The target is an Lrp/AsnC family transcriptional regulator from Halobacteriales.

Target sequence: MVRAFIMTRVETGHAEGVLAEVSGFERVTEAKVVAGDFDLVVEAEGEEVYDVLHSASNAIRGLTHVVDTKTYVCLE

Starting antibody Fv, numbered sequentially along each chain: VH: EVKLVESGGGLVKPGGSLKLSCAASGFTFAYYTMSWVRQTADKRLEWVASIGSSNKQYYSGSVKGRFTISRDIARNILYLQMSSLRSEDTAMYYCARAVGKKRGLDYWGQGTLVTVSA VL: DVVVTQTPLSLPVSLGDQASISCRSSQSLLSSSGYNYLEWYLQKPGQSPKLLIYKASNRESGVPDRFSGSGSGTDFTLKISRVEAEDLGVYYCFQSLSKVETFGGGTKLEIK

Predicted structure:
């Protein structure tokens, strides 16, 4: 089981809407609105690194109001 | 507001087939896991099948090979195609939404009754 | 399949009592990410089930704080600190860790 954190930047005024969508995703285990350079922190898990990147990170990046993501895959 | 409305239940003979529908509104259907859950007359609940945002399908052992879960993303409709029906399939069938963050079924429809009787 | 077993099957109470319902899993429900994938539902008479608790201990929005979930691994408990009339119905635990998900047999909370 692989765990990752996906930092997400969202267009102004859309953080709560994107939070709601992301929270529904099959691979997402937690999501929070945060203050700082990013607007959301999203935790995800999968059996392989590919599952996390393809099923969670790419899906989030594909949302209309998502500007940018950075994905940190947990090694331990 | 999230709304789930099941339809297609009815009386059917053993060995017969029936297709259930669940019309969903108030959320982006494609992003959620959708599930069918049934309740027998003794009030026991049984998870029947789920279809995830990646279109992966999962079935309970009691229905695997006989039931097919599917969805129409453009129309926001979840389906359950039931075949080779048995008396033990008699139940109230609920459509429910699963939220990945909770894994819990946070919205349920009102159910549609399926009766399998000779 | 993962089997979850609830006790008791029937729980008669007086209003204002504390109530406690146990759910035991045949396998650990603790994920590698540290989450216990056990949920609690309440079905009131004439209604569909409603989510009360997710990930063993998190209350769903709108659920009163007199409800609390606890436990880890294989042993889980739902507690109601002061039972009110609106709390009556059938309670179910549900494991969502495995691909094949399973409900407990239910616990009927009813007035003595």
């Amino acid at each position: 089981m692989v765990r990752a954190f996906i930092m997400t930047r969202v267009e102004t005024g859309h953080a709560e809407g994107v939070l709601a969508e992301v929270s529904g995703f099959e691979r997402v285990t937690e999501a929070k609105v945060v203050a700082g350079d990013f607007d959301l922190v999203v935790e995800a898990e999968g059996e392989e690194v590919y599952d996390v990147l393809h099923s969670a990170s790419n899906a989030i990046r594909g949302l209309t109001h998502v500007v940018d993501t950075k994905t940190y895959v947990c090694l331990e | 507001e999230v709304k789930l409305v099941e339809s297609g239940g009815g009386l059917v003979k053993p060995g017969g087939s029936l297709k259930l529908s669940c019309a969903a509104s108030g959320f982006t259907f494609a992003y959620y896991t959708m599930s069918w859950v049934r309740q027998t007359a003794d009030k026991r609940l049984e998870w029947v099948a789920s279809i995830g945002s990646s279109n992966k399908q999962y079935y309970s052992g009691s229905v695997k090979g006989r039931f097919t879960i599917s969805r129409d993303i453009a129309r926001n409709i979840l389906y359950l195609q039931m075949s080779s029906l048995r008396s033990e399939d008699t139940a109230m069938y609920y459509c429910a939404r699963a939220v990945g963050k909770k894994r819990g079924l946070d919205y349920w429809g009102q159910g549609t009754l399926v009766t399998v009787s000779a | 399949d993962v089997v979850v077993t609830q006790t008791p099957l029937s729980l008669p109470v007086s209003l204002g009592d504390q109530a406690s319902i146990s759910c035991r899993s045949s396998q650990s429900l603790l994920s590698s990410s540290g989450y216990n994938y056990l949920e609690w539902y309440l079905q009131k008479p004439g209604q569909s089930p409603k989510l009360l608790i997710y990930k063993a201990s998190n209350r769903e929005s709108g659920v009163p704080d007199r409800f609390s979930g606890s436990g880890s691994g294989t042993d889980f408990t739902l507690k109601i600190s002061r039972v009110e009339a609106e709390d009556l119905g059938v309670y179910y635990c549900f494991q969502s860790l495995s691909k094949v998900e399973t409900f407990g047999g239910g616990t009927k909370l009813e007035i003595k």

Every structure and binding effect described here is predicted by computation, not measured.

Trial 1 combines VH G100V in CDR-H3 with VL Y35F in CDR-L1. The glycine shares a backbone hydrogen bond with target G24, while the tyrosine rests against target T29 and E43 and hydrogen-bonds to the latter. If the binder is given both replacements, it is predicted to bind far worse than the starting design, which remains the current lead. The variant cannot be placed reliably on the target. Valine may crowd a close backbone approach, and phenylalanine lacks tyrosine's hydrogen-bonding hydroxyl, but the two effects cannot be separated.

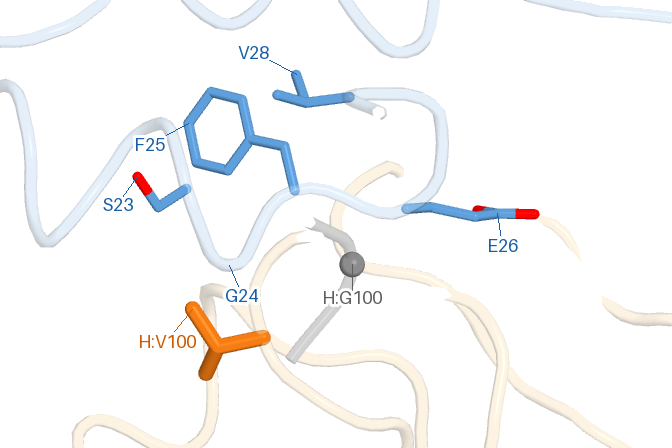
VH G100V beside target S23 to E26 and V28, with the old side chain gray, the new one orange and target residues blue. Here and below, any dashes link polar atoms that lie close in one sampled model; the description keeps to bonds found in a majority of the models.

Trial 2 makes VL K55N in CDR-L2, where the lysine hydrogen-bonds to the backbone of target T29. Given this replacement, the variant is expected to fall far short of the current lead in binding. No dependable bound structure emerges. Asparagine may be too short to reach that backbone, and it removes a positive charge facing an acidic target.

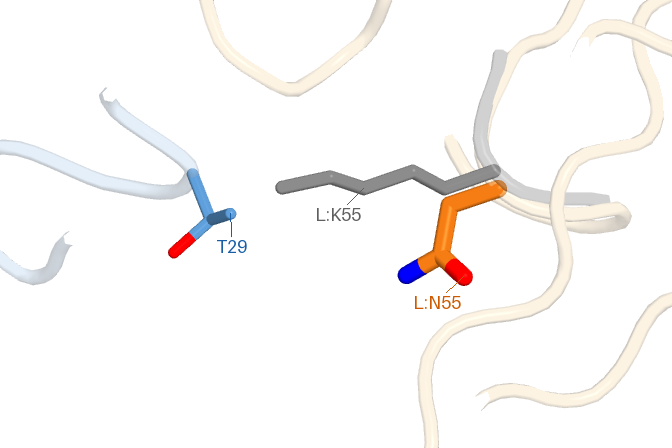
VL K55N near target T29, overlaid on the earlier design's pose.

Trial 3 pairs VH S54T in CDR-H2 with VL S31F in CDR-L1. These serines only graze target E26 and E45, respectively. Taken together, the replacements appear to strongly disfavor predicted binding. The model settles on no clear pose, so contacts offer no explanation. One or both sites may lack room for a branched or aromatic side chain.

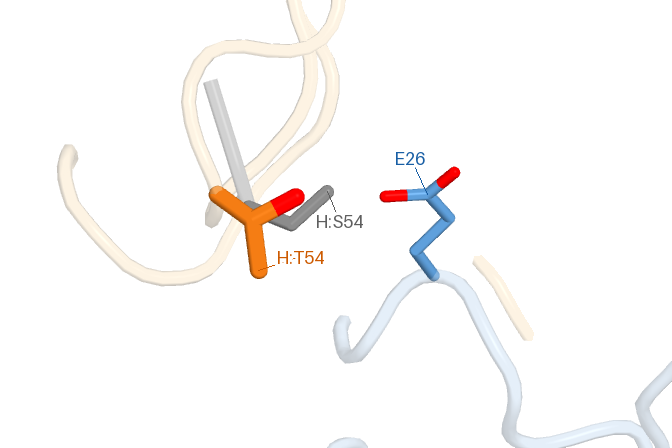
VH S54T near target E26, overlaid on the earlier design's pose.

Trial 4 tries VH G100P with VL K55Y, replacing residues that hydrogen-bond to the target backbone at G24 and T29, respectively. If the binder receives this pair, it is predicted to bind much more weakly than the current lead. Its placement is again uncertain. Proline restricts the backbone and has no amide hydrogen, while tyrosine gives up lysine's charge; either could be responsible.

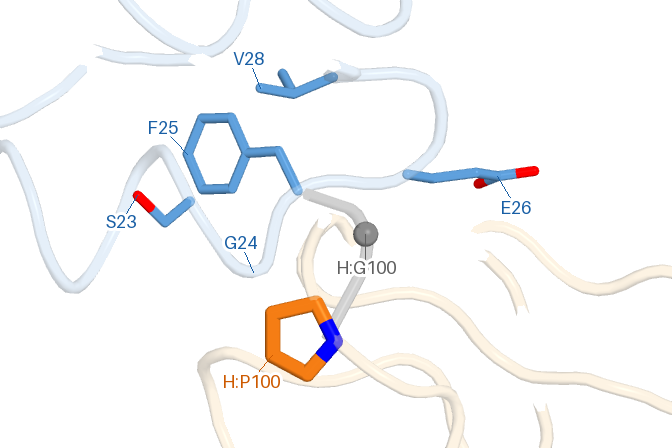
VH G100P with target S23 to E26 and V28.

Trial 5 makes VH G100A alone, adding just a methyl group to the residue that bonds with target G24. Given this replacement, the variant is expected to bind far less well than the current lead, which is still the starting design. No trustworthy pose is found. Such a large cost for so small a change suggests that the loop needs either glycine's compactness or its unusual freedom of backbone angles.

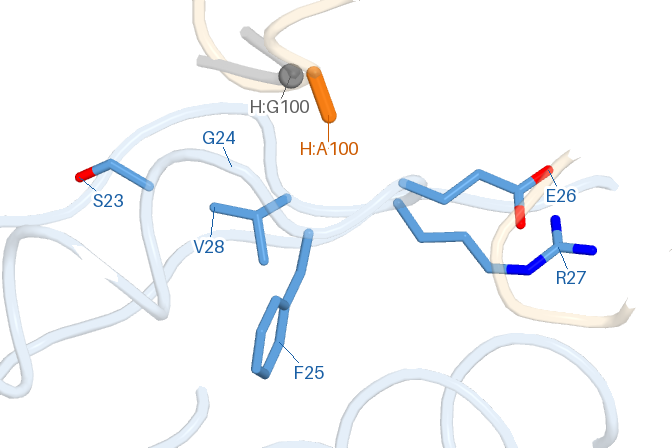
VH G100A with the target stretch from S23 to V28.

Trial 6 moves one position along CDR-H3 to VH V99H. The valine makes only glancing contact with target S23 and G24, at the end of a helix. Taken on its own, the replacement appears to greatly favor predicted binding, and the variant becomes the current lead.

Histidine lies against both target residues, and CDR-H1 also engages differently. VH Y31 gains a backbone hydrogen bond with target E26 while losing contact with target L63, VH Y32 meets target F25, and VH T33 hydrogen-bonds to target E26. The flat, polar ring probably suits this helix end better than branched valine does, helping the neighboring loop settle.

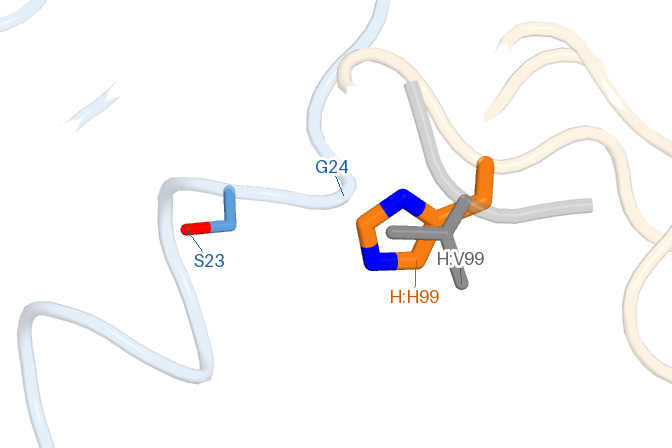
VH V99H with target S23 and G24.

Trial 7 adds VH T33K and VH S54E. The threonine hydrogen-bonds to target E26, and the serine brushes target E26 and H54. If the binder is given both, it is predicted to bind better, so both are carried forward in the current lead. VH K33 lies against target E26, while VH E54 forms a salt bridge with target R27 but sits near the like charge of target D51. Either replacement could improve the match of charges, and this trial alone cannot say which matters.

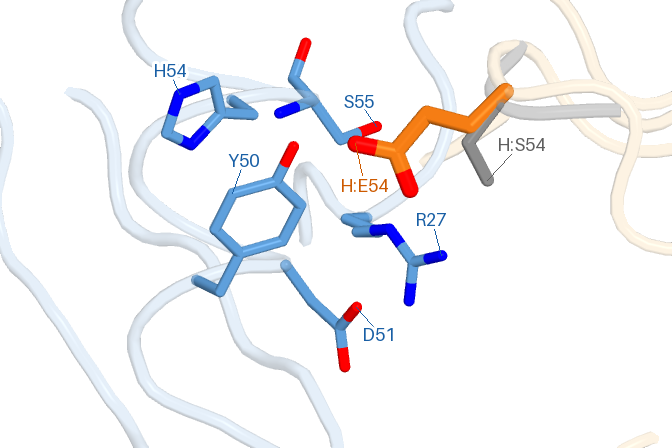
VH S54E among target R27, Y50, D51, H54 and S55.

Trial 8 makes the reversal VH E54S, removing the glutamate that pairs with target R27 and neighbors target D51. Given this replacement, the variant is expected to roughly equal the current lead in binding, and the lead keeps VH E54. The serine only skims target E26, Y50 and H54. Glutamate's attraction and repulsion may nearly cancel. Since this variant retains VH T33K, the lysine probably accounts for the previous gain, perhaps by placing a long, positive side chain against acidic target E26.

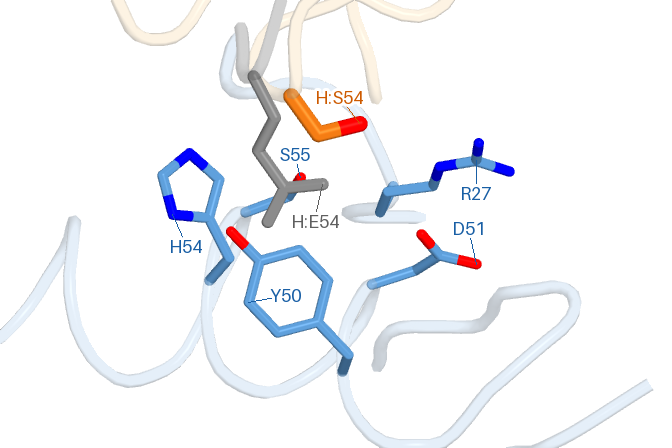
VH E54S among target R27, Y50, D51, H54 and S55.

Trial 9 tests VH G100S at the backbone contact with target G24. By itself, it appears to weigh heavily against binding in the prediction. Serine keeps that bond, touches target E26 and adds hydrogen bonds to the backbone of target F25, R27 and V28, while VH T28 meets target F25. However, VL Y35 and VL Y37 lose their hydrogen bonds to target E43 and E45. Making room for the side chain may shift the whole Fv, so that local gains come at a cost elsewhere.

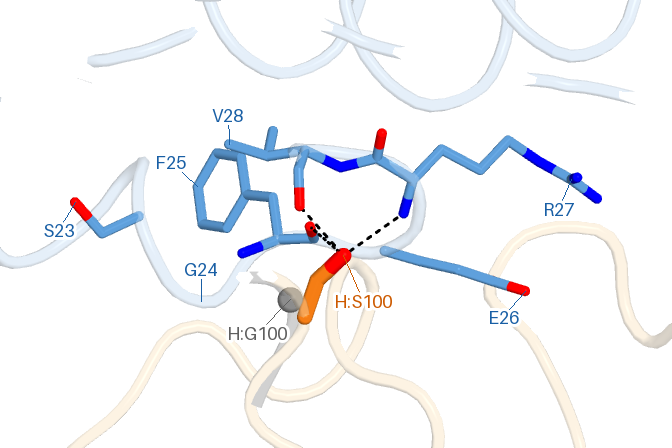
VH G100S with target S23 through V28.

Trial 10 makes VL S33R in CDR-L1, where the serine hydrogen-bonds to target E45. If the binder takes this replacement, it is predicted to bind better, and the variant becomes the current lead.

Arginine forms salt bridges with target E43 and E45 on a strand, and lies against target R3 despite their shared charge. VH Y31 gains contact with target S55 and VH K56 pairs with target E48, although VL Y35 and VL Y37 lose their hydrogen bonds to target E43 and E45. A long, positive side chain spanning both glutamates seems to more than repay that loss.

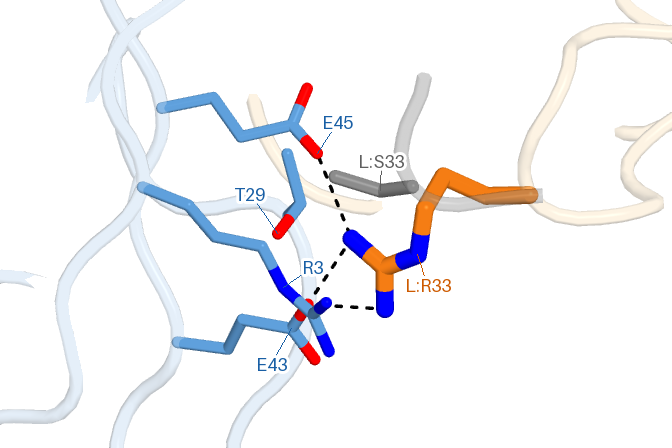
VL S33R with target R3, T29, E43 and E45.

Trial 11 combines VH G100R, at the backbone contact with target G24, and VL R33W, at the salt bridges to target E43 and E45. Given both, the variant is expected to trail the current lead in binding by a wide margin. Tryptophan loses the bridges and scarcely reaches target R3. VH R100 keeps its backbone bond, engages target E26 and pairs with target E45, but VH H99 and VH K101 lose hydrogen bonds to the backbone of target S23, and VH K56 parts from target E48. Both the lost VL charge and a displaced CDR-H3 may contribute.

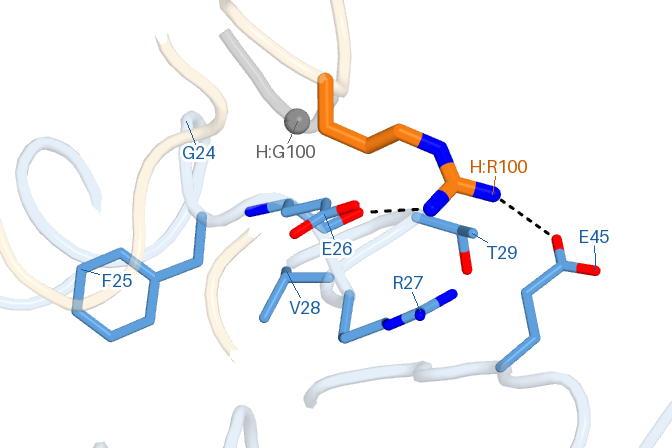
VH G100R with target G24 through T29 and E45.

Trial 12 makes VH G100T alone, again where glycine bonds to target G24. Taken on its own, it appears to sharply reduce predicted binding. Threonine hydrogen-bonds to the backbone of target F25 and E26, but the original bond disappears. So do the bonds from VH H99 and VH K101 to target S23, and the bridge from VH K56 to target E48. Together with alanine and serine, this suggests that even a small side chain here, polar or not, disturbs how the loop sits.

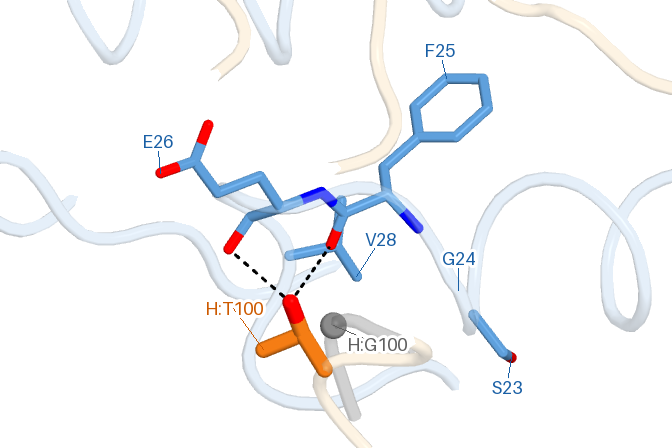
VH G100T with target S23 to E26 and V28.

Trial 13 makes VH G52N in CDR-H2, where the glycine lightly touches target E26. If the binder is given this replacement, it is predicted to bind worse than the current lead. Asparagine only grazes target E26 and R27. Nearby, VH K56 escapes the like charge of target R27 but loses salt bridges to target E47 and D51. The added side chain may reshape the loop while offering little in return.

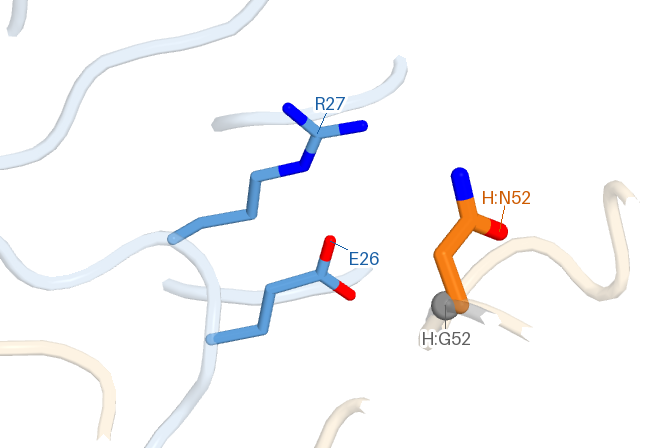
VH G52N with target E26 and R27.

Trial 14 tries VL R33K, replacing the arginine that rests on target R3 and bridges target E43 and E45. Given lysine, the variant is expected to bind about as well as the current lead, which keeps its arginine. Lysine preserves both salt bridges, stays near target R3 and hydrogen-bonds to target T29. Positive charge and reach therefore seem more important than arginine's particular shape.

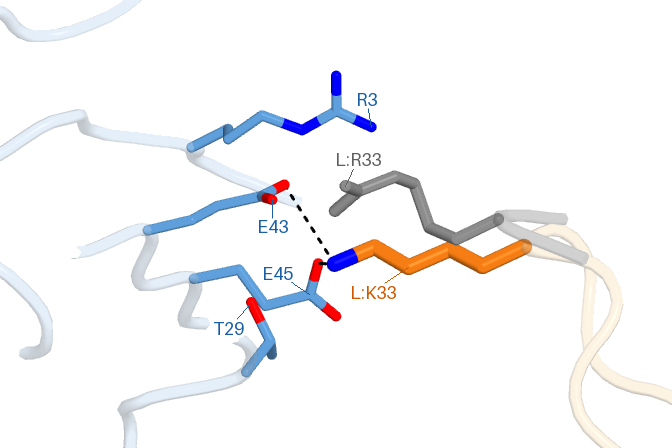
VL R33K with target R3, T29, E43 and E45.

Trial 15 makes VH K101A in CDR-H3. The lysine shares backbone hydrogen bonds with target S23 and V28, and forms a salt bridge with target E30 close to the like charge of target K32. Taken on its own, the replacement appears about neutral for predicted binding, so the current lead is unchanged. Alanine keeps the backbone bonds and sheds both charge interactions, while VL Y35 gains a hydrogen bond to target E30. This position probably contributes mainly through its backbone.

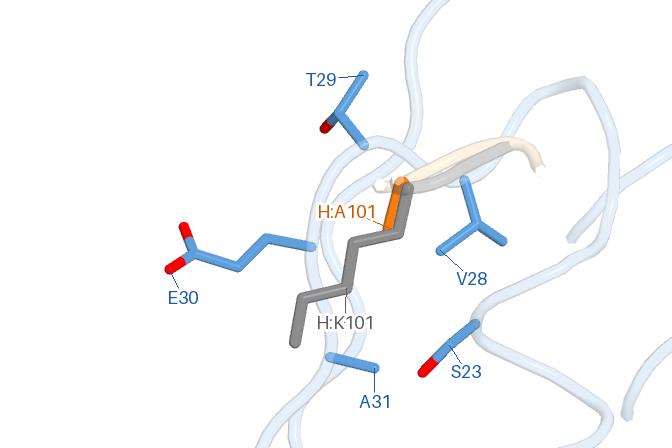
VH K101A with target S23 and V28 through A31.

Trial 16 tests VH G52A, at the glycine that brushes target E26. If the binder carries this replacement, it is predicted to bind far worse than the current lead. Alanine makes only faint contact with target E26 and R27. VH Y31 loses contact with target S55, and VH E54 draws away from target E26 and D51. These changes do not explain why alanine costs more than the larger asparagine, but both results fit a loop shape that depends on glycine.

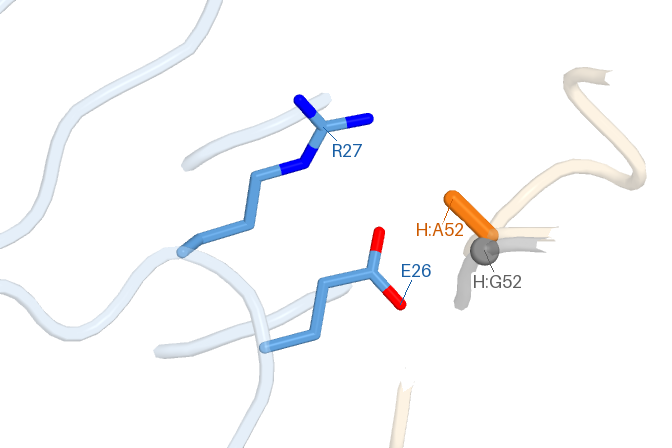
VH G52A with target E26 and R27.

The best design overall comes from trial 10. It carries VH T33K, VH S54E, VH V99H and VL S33R, and is predicted to bind far better than the starting design, with a confidently modelled interface.

Final sequence: VH: EVKLVESGGGLVKPGGSLKLSCAASGFTFAYYKMSWVRQTADKRLEWVASIGSENKQYYSGSVKGRFTISRDIARNILYLQMSSLRSEDTAMYYCARAHGKKRGLDYWGQGTLVTVSA VL: DVVVTQTPLSLPVSLGDQASISCRSSQSLLSSRGYNYLEWYLQKPGQSPKLLIYKASNRESGVPDRFSGSGSGTDFTLKISRVEAEDLGVYYCFQSLSKVETFGGGTKLEIK

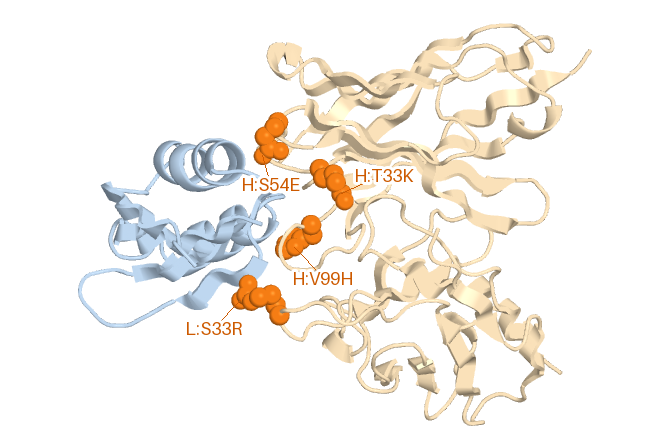
The whole final complex, with the target pale blue, the binder pale orange and side chains that differ from the start as orange spheres.

The predictions favor a binder whose CDR-H3 lies backbone to backbone with target S23, G24 and V28. That means histidine over valine at VH 99 and glycine at VH 100, while VH 101 accepts either lysine or alanine. Alongside, the aromatic VH Y31 and VH Y32 cover target F25, though neither is varied in these trials, and lysine appears preferred at VH 33, against target E26.

Around this center, the predictions favor long, positive side chains facing the target's acidic patches: arginine or lysine at VL 33 for target E43 and E45, with the unchanged VH K56 reaching target E47, E48 and D51. Lysine is also worth keeping at VL 55, whereas VH 54 can be glutamate or serine. Above all, the predictions argue against replacing VH G100 or VH G52, even when the new side chain makes contacts of its own.